# Shaping a minibinder against a PIN domain protein

A binder for this site on a PIN domain-containing protein from Actinomycetota faced a problem of mixed chemistry. Hydrophobic side chains on a helix and nearby strands lay among charged and polar groups. Covering nonpolar surface is generally favorable, but taking water away from a polar group is costly unless that group finds another partner.

Target sequence: MSGVSLDAGALIAIERGDANVRALLREAVRRGLEVHVVPEVVAQVWRGGPRQARLAALLTARGVETPAYDVHAAREVGRLCGASATSDVVDAHVVWHARLHGHLVVTSDAGDLLAIDPDLRVVGV

Starting minibinder, 66 residues: MSEKERKIMSTAFDLIAANVNKDPKRVERLMKKAGKKRVKEVKDLIKKKKMFTLQPLIPIIDDFLS

The predicted pose of the binder on its target:
């Protein structure tokens, strides 16, 4: 395991001030592990309002990255959607990214992600 | 967060990582290293926070504590 990836549910938990999710992410950073948020997940939750200060702090924190999304990655995500019969492009992107990097996914709905890849490493929040 | 809470989360993180990697021998070694008191504190964290993807650890932890 080289790091953690966050889905929208994990970002929502951060936004609400969930101390355990925040502590888990701080521990990953302290260990020098990757903490990634794919760009589409940011788009799902970011609105720019006053209640998102904790999310803004997370997305700008040292050790937290939002990797670029290019056409090669988009084609791989599309192939995963086809193979798993899902129309949820963002969930498929999270799964593909975590598979590629050997990441644990922090999620509020492990079932949706496990339907795409039953071997995915997940922690429910 | 307190130093105690940080140490509990550190142990929880190790157990999470070993469990998601399907490495039961490492789970056992980590519990022995942490000690029964710390493992009970991790169990309480898992149950109180409803970290349901870690519920399979509960029987393993209970065996260790018995």
């Amino acid at each position: 395991m080289s790091g953690v990836s966050l889905d929208a549910g994990a970002l929502i938990a951060i936004e609400r001030g969930d101390a355990n999710v925040r502590a888990l992410l701080r521990e990953a950073v302290r260990r020098g592990l990757e903490v990634h948020v794919v760009p589409e997940v940011v788009a799902q939750v970011w609105r720019g309002g006053p209640r998102q200060a904790r999310l803004a702090a997370l997305l700008t924190a040292r050790g937290v990255e939002t990797p670029a999304y290019d056409v090669h990655a988009a084609r791989e995500v599309g192939r995963l959607c086809g193979a798993s019969a899902t129309s949820d492009v963002v969930d498929a992107h999270v799964v593909w990214h975590a598979r590629l990097h050997g990441h644990l996914v922090v999620t509020s709905d492990a079932g949706d992600l496990l339907a795409i890849d039953p071997d995915l490493r997940v922690v429910g929040v | 967060m307190s130093e105690k809470e940080r140490k509990i989360m550190s142990t929880a993180f190790d157990l999470i990582a070993a469990n998601v990697n399907k490495d039961p021998k490492r789970v056992e070694r980590l519990m022995k290293k942490a000690g029964k008191k710390r493992v009970k504190e991790v169990k309480d964290l898992i149950k109180k926070k409803k970290m349901f993807t870690l519920q399979p650890l509960i029987p393993i932890i209970d065996d260790f504590l018995s």

Every structure and outcome described here was computed, and none was measured. Each variant was made from the best design so far, called the working design, and compared with it. Substitutions always refer to the binder.

## Variant 1: T53F

T53, in binder helix 4, formed a hydrogen bond to the backbone of target G124. Replacing it with phenylalanine left the prediction about level, so the starting sequence remained the working design.

The ring lay against target N20, L24 and V123, and the backbone of binder K49 gained a hydrogen bond to target N20. The bond to G124 was gone, however, so the gains and the loss may have cancelled.

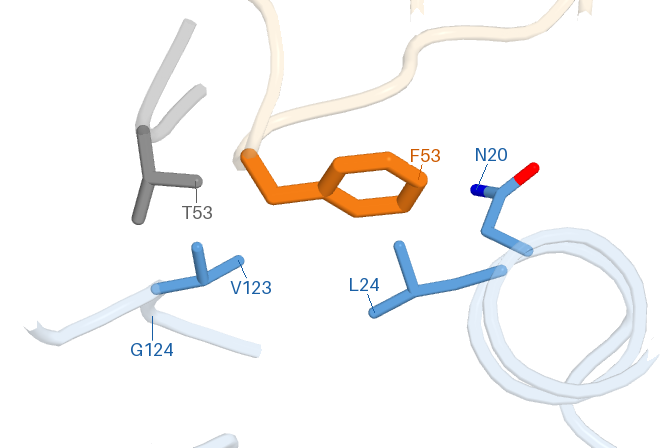
T53F near target N20, L24, V123 and G124, with the old binder laid onto the new pose, the old side chain in gray, the new one in orange and target residues in blue. These views use one predicted model apiece and draw its polar contacts as dashes; only those that persist from model to model count as bonds in the text.

## Variant 2: F13R

In binder helix 1, F13 nestled among target M1, L24, E27, A28, R31 and L33. The variant with arginine there underperformed in silico and was set aside.

No reliable binding arrangement emerged. Arginine probably suited this largely nonpolar patch poorly, and it would also have brought positive charge close to target R31.

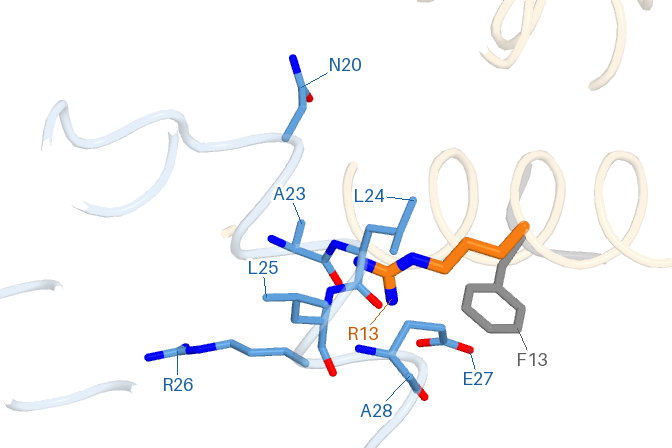
F13R laid onto the earlier design's pose, near target A23, L24, E27 and A28.

## Variant 3: F52K

F52, in binder helix 4, only grazed target G124. With lysine in its place, the variant came out far ahead in the prediction and became the working design.

K52 rested against target V125. Binder T53 gained packing on target V123 and a backbone-to-backbone hydrogen bond with G124, while the backbone of binder K49 bonded to target N20. Lysine may have suited a partly exposed position better than a ring with little to cover, letting this segment settle against the end of the target chain.

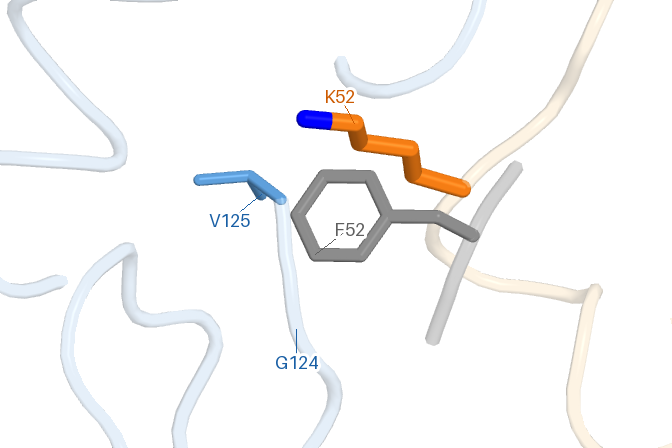
F52K beside target G124 and V125, with the old binder laid onto the new pose.

## Variant 4: K49N

K49, in binder helix 3, bonded to target N20 through its backbone. Asparagine made no appreciable difference in silico and was not kept.

N49 made the same bond, which suggests that the side chain mattered little. Binder T53 lost its backbone bond with target G124 and its packing on V125, and the contacts do not explain why this carried no evident cost.

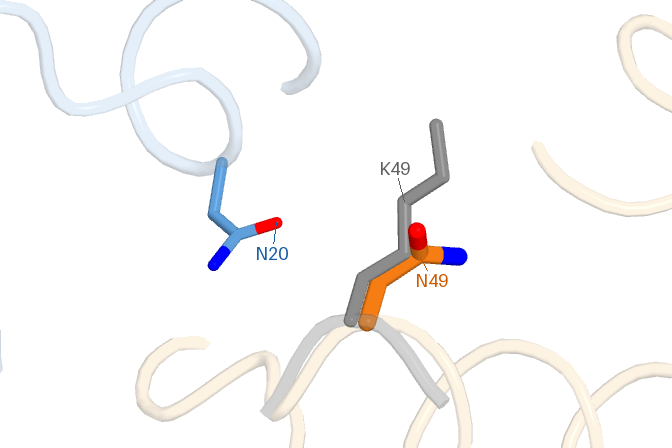
K49N beside target N20.

## Variant 5: F13E

Glutamate replaced binder F13, whose ring lay against target L24, A28, L33 and their neighbors. The result was a large predicted loss, and F13 stayed.

The binder could not be placed with confidence. A carboxylate would likely be costly to bury here, particularly beside the negative charge of target E27.

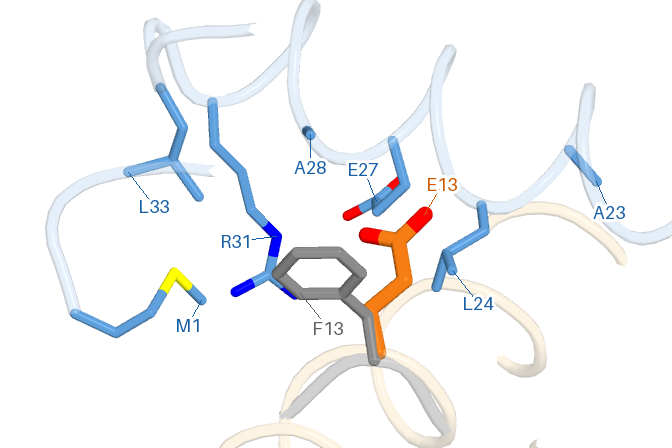
F13E laid onto the earlier design's pose, among target L24, E27, A28, R31 and L33.

## Variant 6: F13Y

Tyrosine added a hydroxyl to the binder's F13 ring, in the patch around target L24, A28 and L33. This substitution was expected to reduce affinity sharply and was rejected.

The model gave no dependable complex. The hydroxyl may have lacked room or a hydrogen-bonding partner, so an aromatic ring alone was apparently not enough.

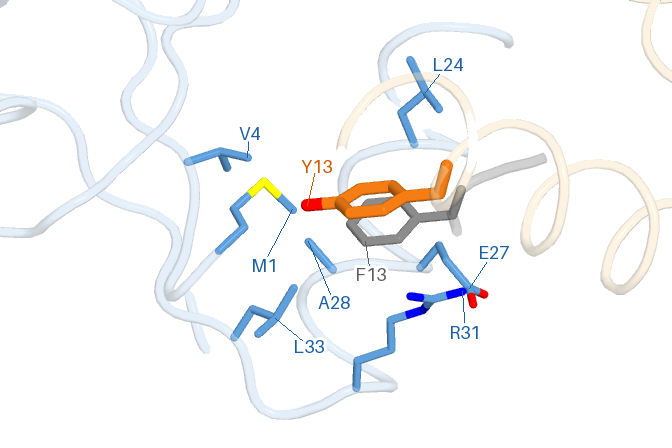
F13Y among target M1, L24, E27, A28, R31 and L33.

## Variant 7: A17I and T53Y

A17, in binder helix 1, scarcely reached target M1, while binder T53 contacted target V123 and V125 and shared a backbone bond with G124. Isoleucine at 17 and tyrosine at 53 together outperformed the working design in silico, and both were carried forward.

I17 packed against target M1, and Y53 reached target L24 while keeping the G124 bond. Meanwhile, binder M9 lost contact with target L24, binder F13 with target M1, and binder S10 lost a hydrogen bond to target E27. The larger side chains plausibly covered nonpolar surface better, but neither can be credited alone.

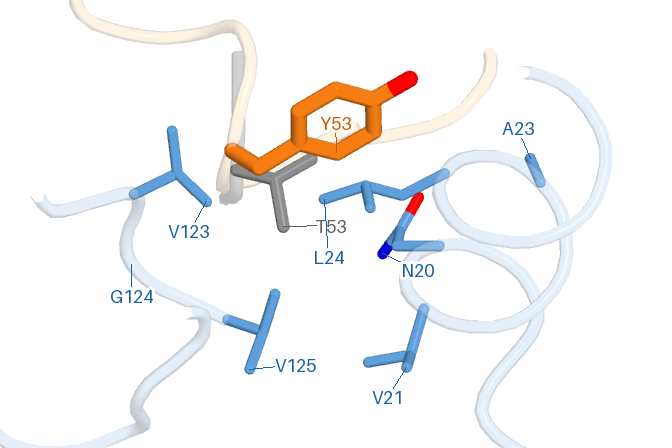
T53Y near target N20, L24, V123, G124 and V125.

## Variant 8: F13Y

In the updated working design, F13 touched target E27, A28, R31 and L33. The tyrosine variant came out far behind in the prediction and was dropped.

It had no convincing bound structure. The changes at binder positions 17 and 53 had apparently done nothing to accommodate the hydroxyl.

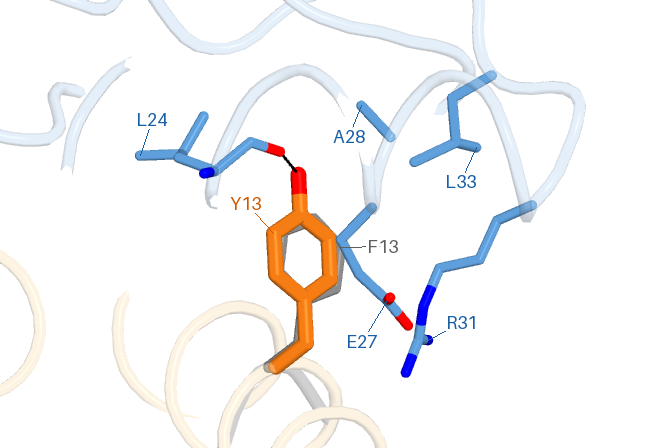
F13Y beside target L24, E27, A28, R31 and L33.

## Variant 9: D14Q and K52N

D14, in binder helix 1, formed a salt bridge with target R31. Binder K52 lay against target V125 and by now also hydrogen-bonded to its backbone. Changing them to glutamine and asparagine, respectively, brought a large predicted loss, and neither change was retained.

The binder's placement became uncertain. Each substitution removed a charge from a polar contact, so either or both could have been responsible.

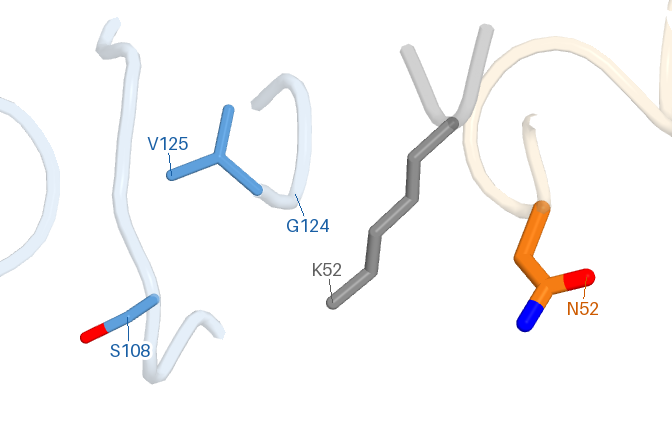
K52N near target S108, G124 and V125.

## Variant 10: D14Q

Here glutamine alone replaced binder D14, the salt-bridge partner of target R31. The variant underperformed by a wide margin in silico, so aspartate stayed.

No trustworthy complex was obtained. Glutamine can form hydrogen bonds but is longer and neutral, which suggests that a well-placed negative charge mattered. D14Q was enough to account for the preceding loss, leaving the effect of K52N unknown.

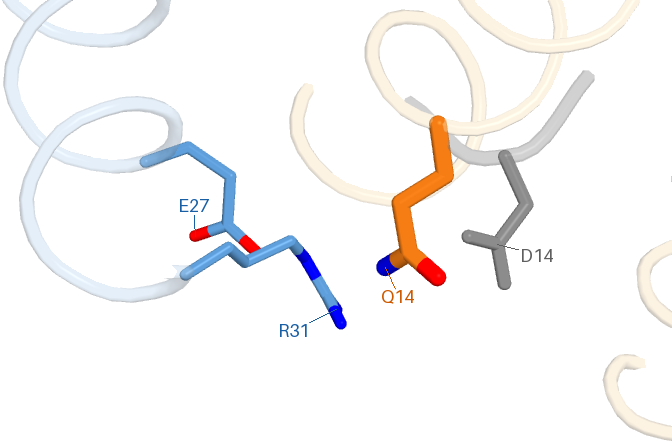
D14Q beside target E27 and R31.

## Variant 11: F13Y and K52F

Tyrosine replaced binder F13, next to target A28 and L33, and binder K52, the partner of target V125, reverted to phenylalanine. The pair was expected to reduce affinity greatly and was discarded.

The prediction did not settle on a binding mode. Earlier single substitutions had favored phenylalanine at 13 and lysine at 52, so both changes may have contributed.

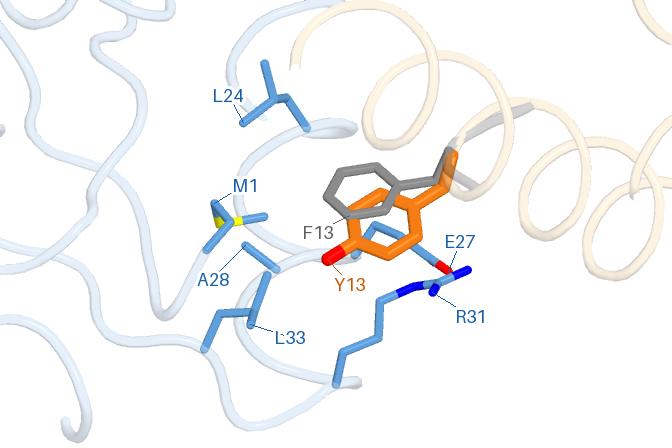
F13Y laid onto the earlier design's pose, near target L24, E27, A28, R31 and L33.

## Variant 12: K52S

Binder K52, with its packing and hydrogen bond at target V125, was shortened to serine. This variant came out behind in the prediction, and lysine was kept.

S52 made only glancing contact with target N20, G124 and V125. Serine was probably too short, whereas the original phenylalanine had bulk but no side-chain hydrogen-bond donor. Lysine offered both reach and a polar tip.

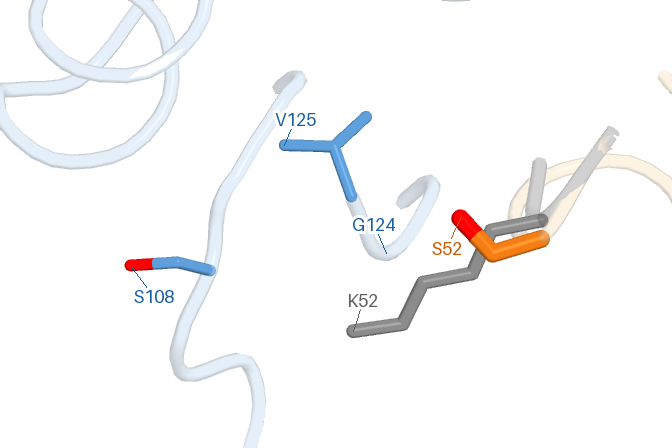
K52S near target S108, G124 and V125.

## Variant 13: F13Q and Y53T

Binder F13 sat against target E27, A28, R31 and L33, while binder Y53 touched target L24 and bonded to G124 through the backbone. Exchanging them for glutamine and threonine, respectively, produced a large predicted loss, leaving the working design unchanged.

The complex was too uncertain to read contacts from. Removing both rings probably stripped away nonpolar packing, although their shares could not be separated.

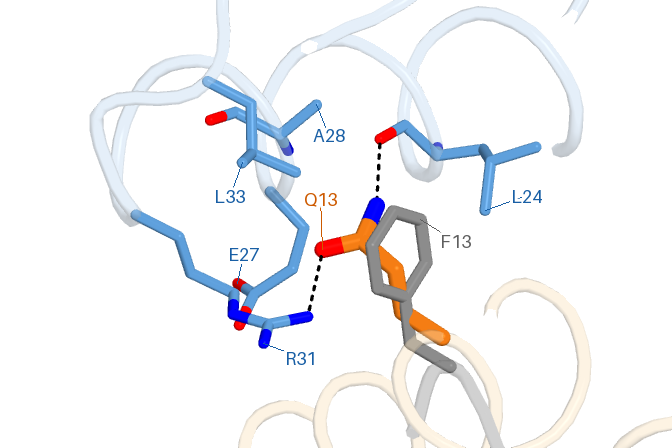
F13Q among target L24, E27, A28, R31 and L33.

## Variant 14: S10V and K22I

S10, in binder helix 1, hydrogen-bonded to target R31 through both side chain and backbone. K22, in a binder loop, merely brushed target D119. With valine at 10 and isoleucine at 22, the variant fell far behind in the prediction and was not adopted.

No credible bound arrangement was found. Loss of the serine hydroxyl beside R31 is a plausible cause, but an effect of K22I could not be excluded.

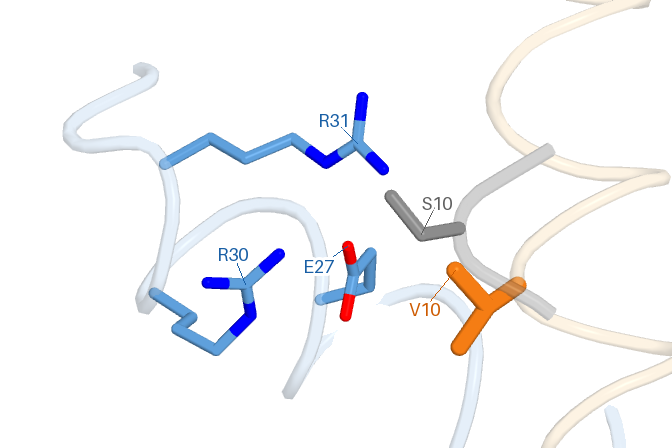
S10V near target E27, R30 and R31.

## Variant 15: M9F

M9, in binder helix 1, had initially touched target A23 and L24 but no longer held any steady contact. Phenylalanine there was expected to enhance affinity greatly, and it entered the working design.

F9 packed against target A23, L24 and E27, and binder Y53 gained a hydrogen bond to the backbone of target N20. The broad, rigid ring probably covered this face of the target helix more consistently than flexible methionine had.

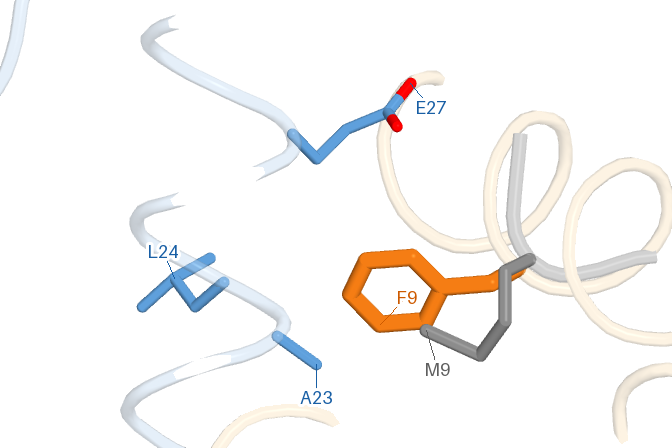
M9F beside target A23, L24 and E27.

## Variant 16: R26K and K49N

R26, in binder helix 2, had no lasting contact with the target, and binder K49 bonded through its backbone to target N20. Lysine at 26 with asparagine at 49 performed about the same in silico, so the working design stood.

K26 likewise made no steady contact, and N49 preserved the backbone bond. Neither side chain seemed to contribute much to the interface.

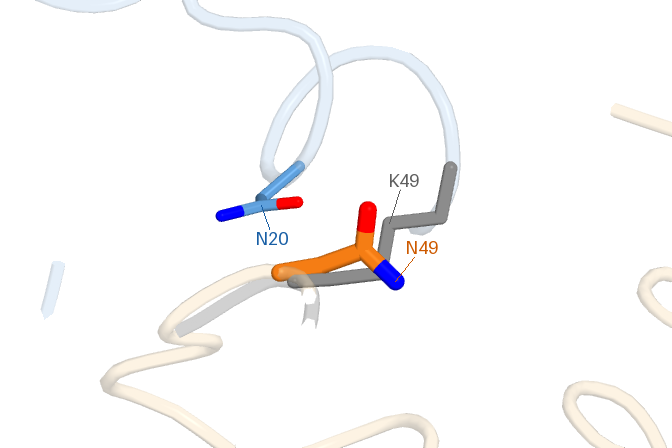
K49N next to target N20.

## The final design

The best design overall was variant 15, which carried M9F, A17I, F52K and T53Y. It came out far ahead of the start in the prediction, with a confidently modelled interface.

Final sequence: MSEKERKIFSTAFDLIIANVNKDPKRVERLMKKAGKKRVKEVKDLIKKKKMKYLQPLIPIIDDFLS

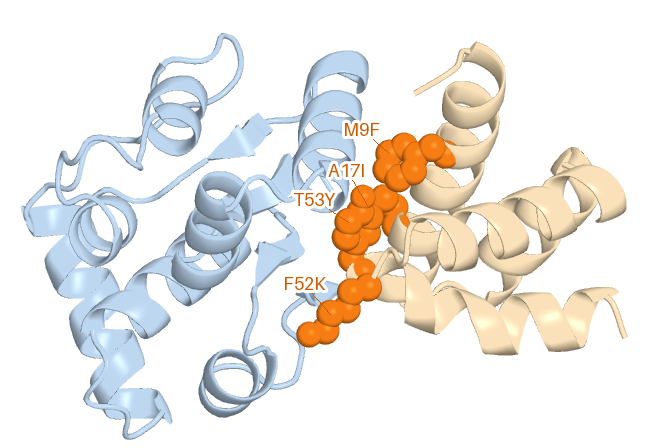
The whole final complex, with the target in pale blue, the binder in pale orange and the side chains that differ from the start as orange spheres.

## What this target wants from a binder

On binder helix 1, the predictions favored phenylalanine at 9 and 13, covering the target surface around A23, L24, A28 and L33. Beside these rings, they favored aspartate at 14 to pair with target R31. Binder S10 also bonded to that arginine, although its importance was never tested alone.

On binder helix 4, they favored the long, charged lysine at 52, which reached target V125. Tyrosine at 53 spanned the target's helix and chain end, and it was favored jointly with isoleucine at 17, which touched target M1. Binder position 49 acted through its backbone and accepted either lysine or asparagine.

The predictions argued against a charge or even an added hydroxyl at binder position 13, neutral glutamine at 14, and serine or phenylalanine at 52. Overall, they favored closely fitted nonpolar rings on the target helix, flanked by polar side chains with the charge and length to meet their partners.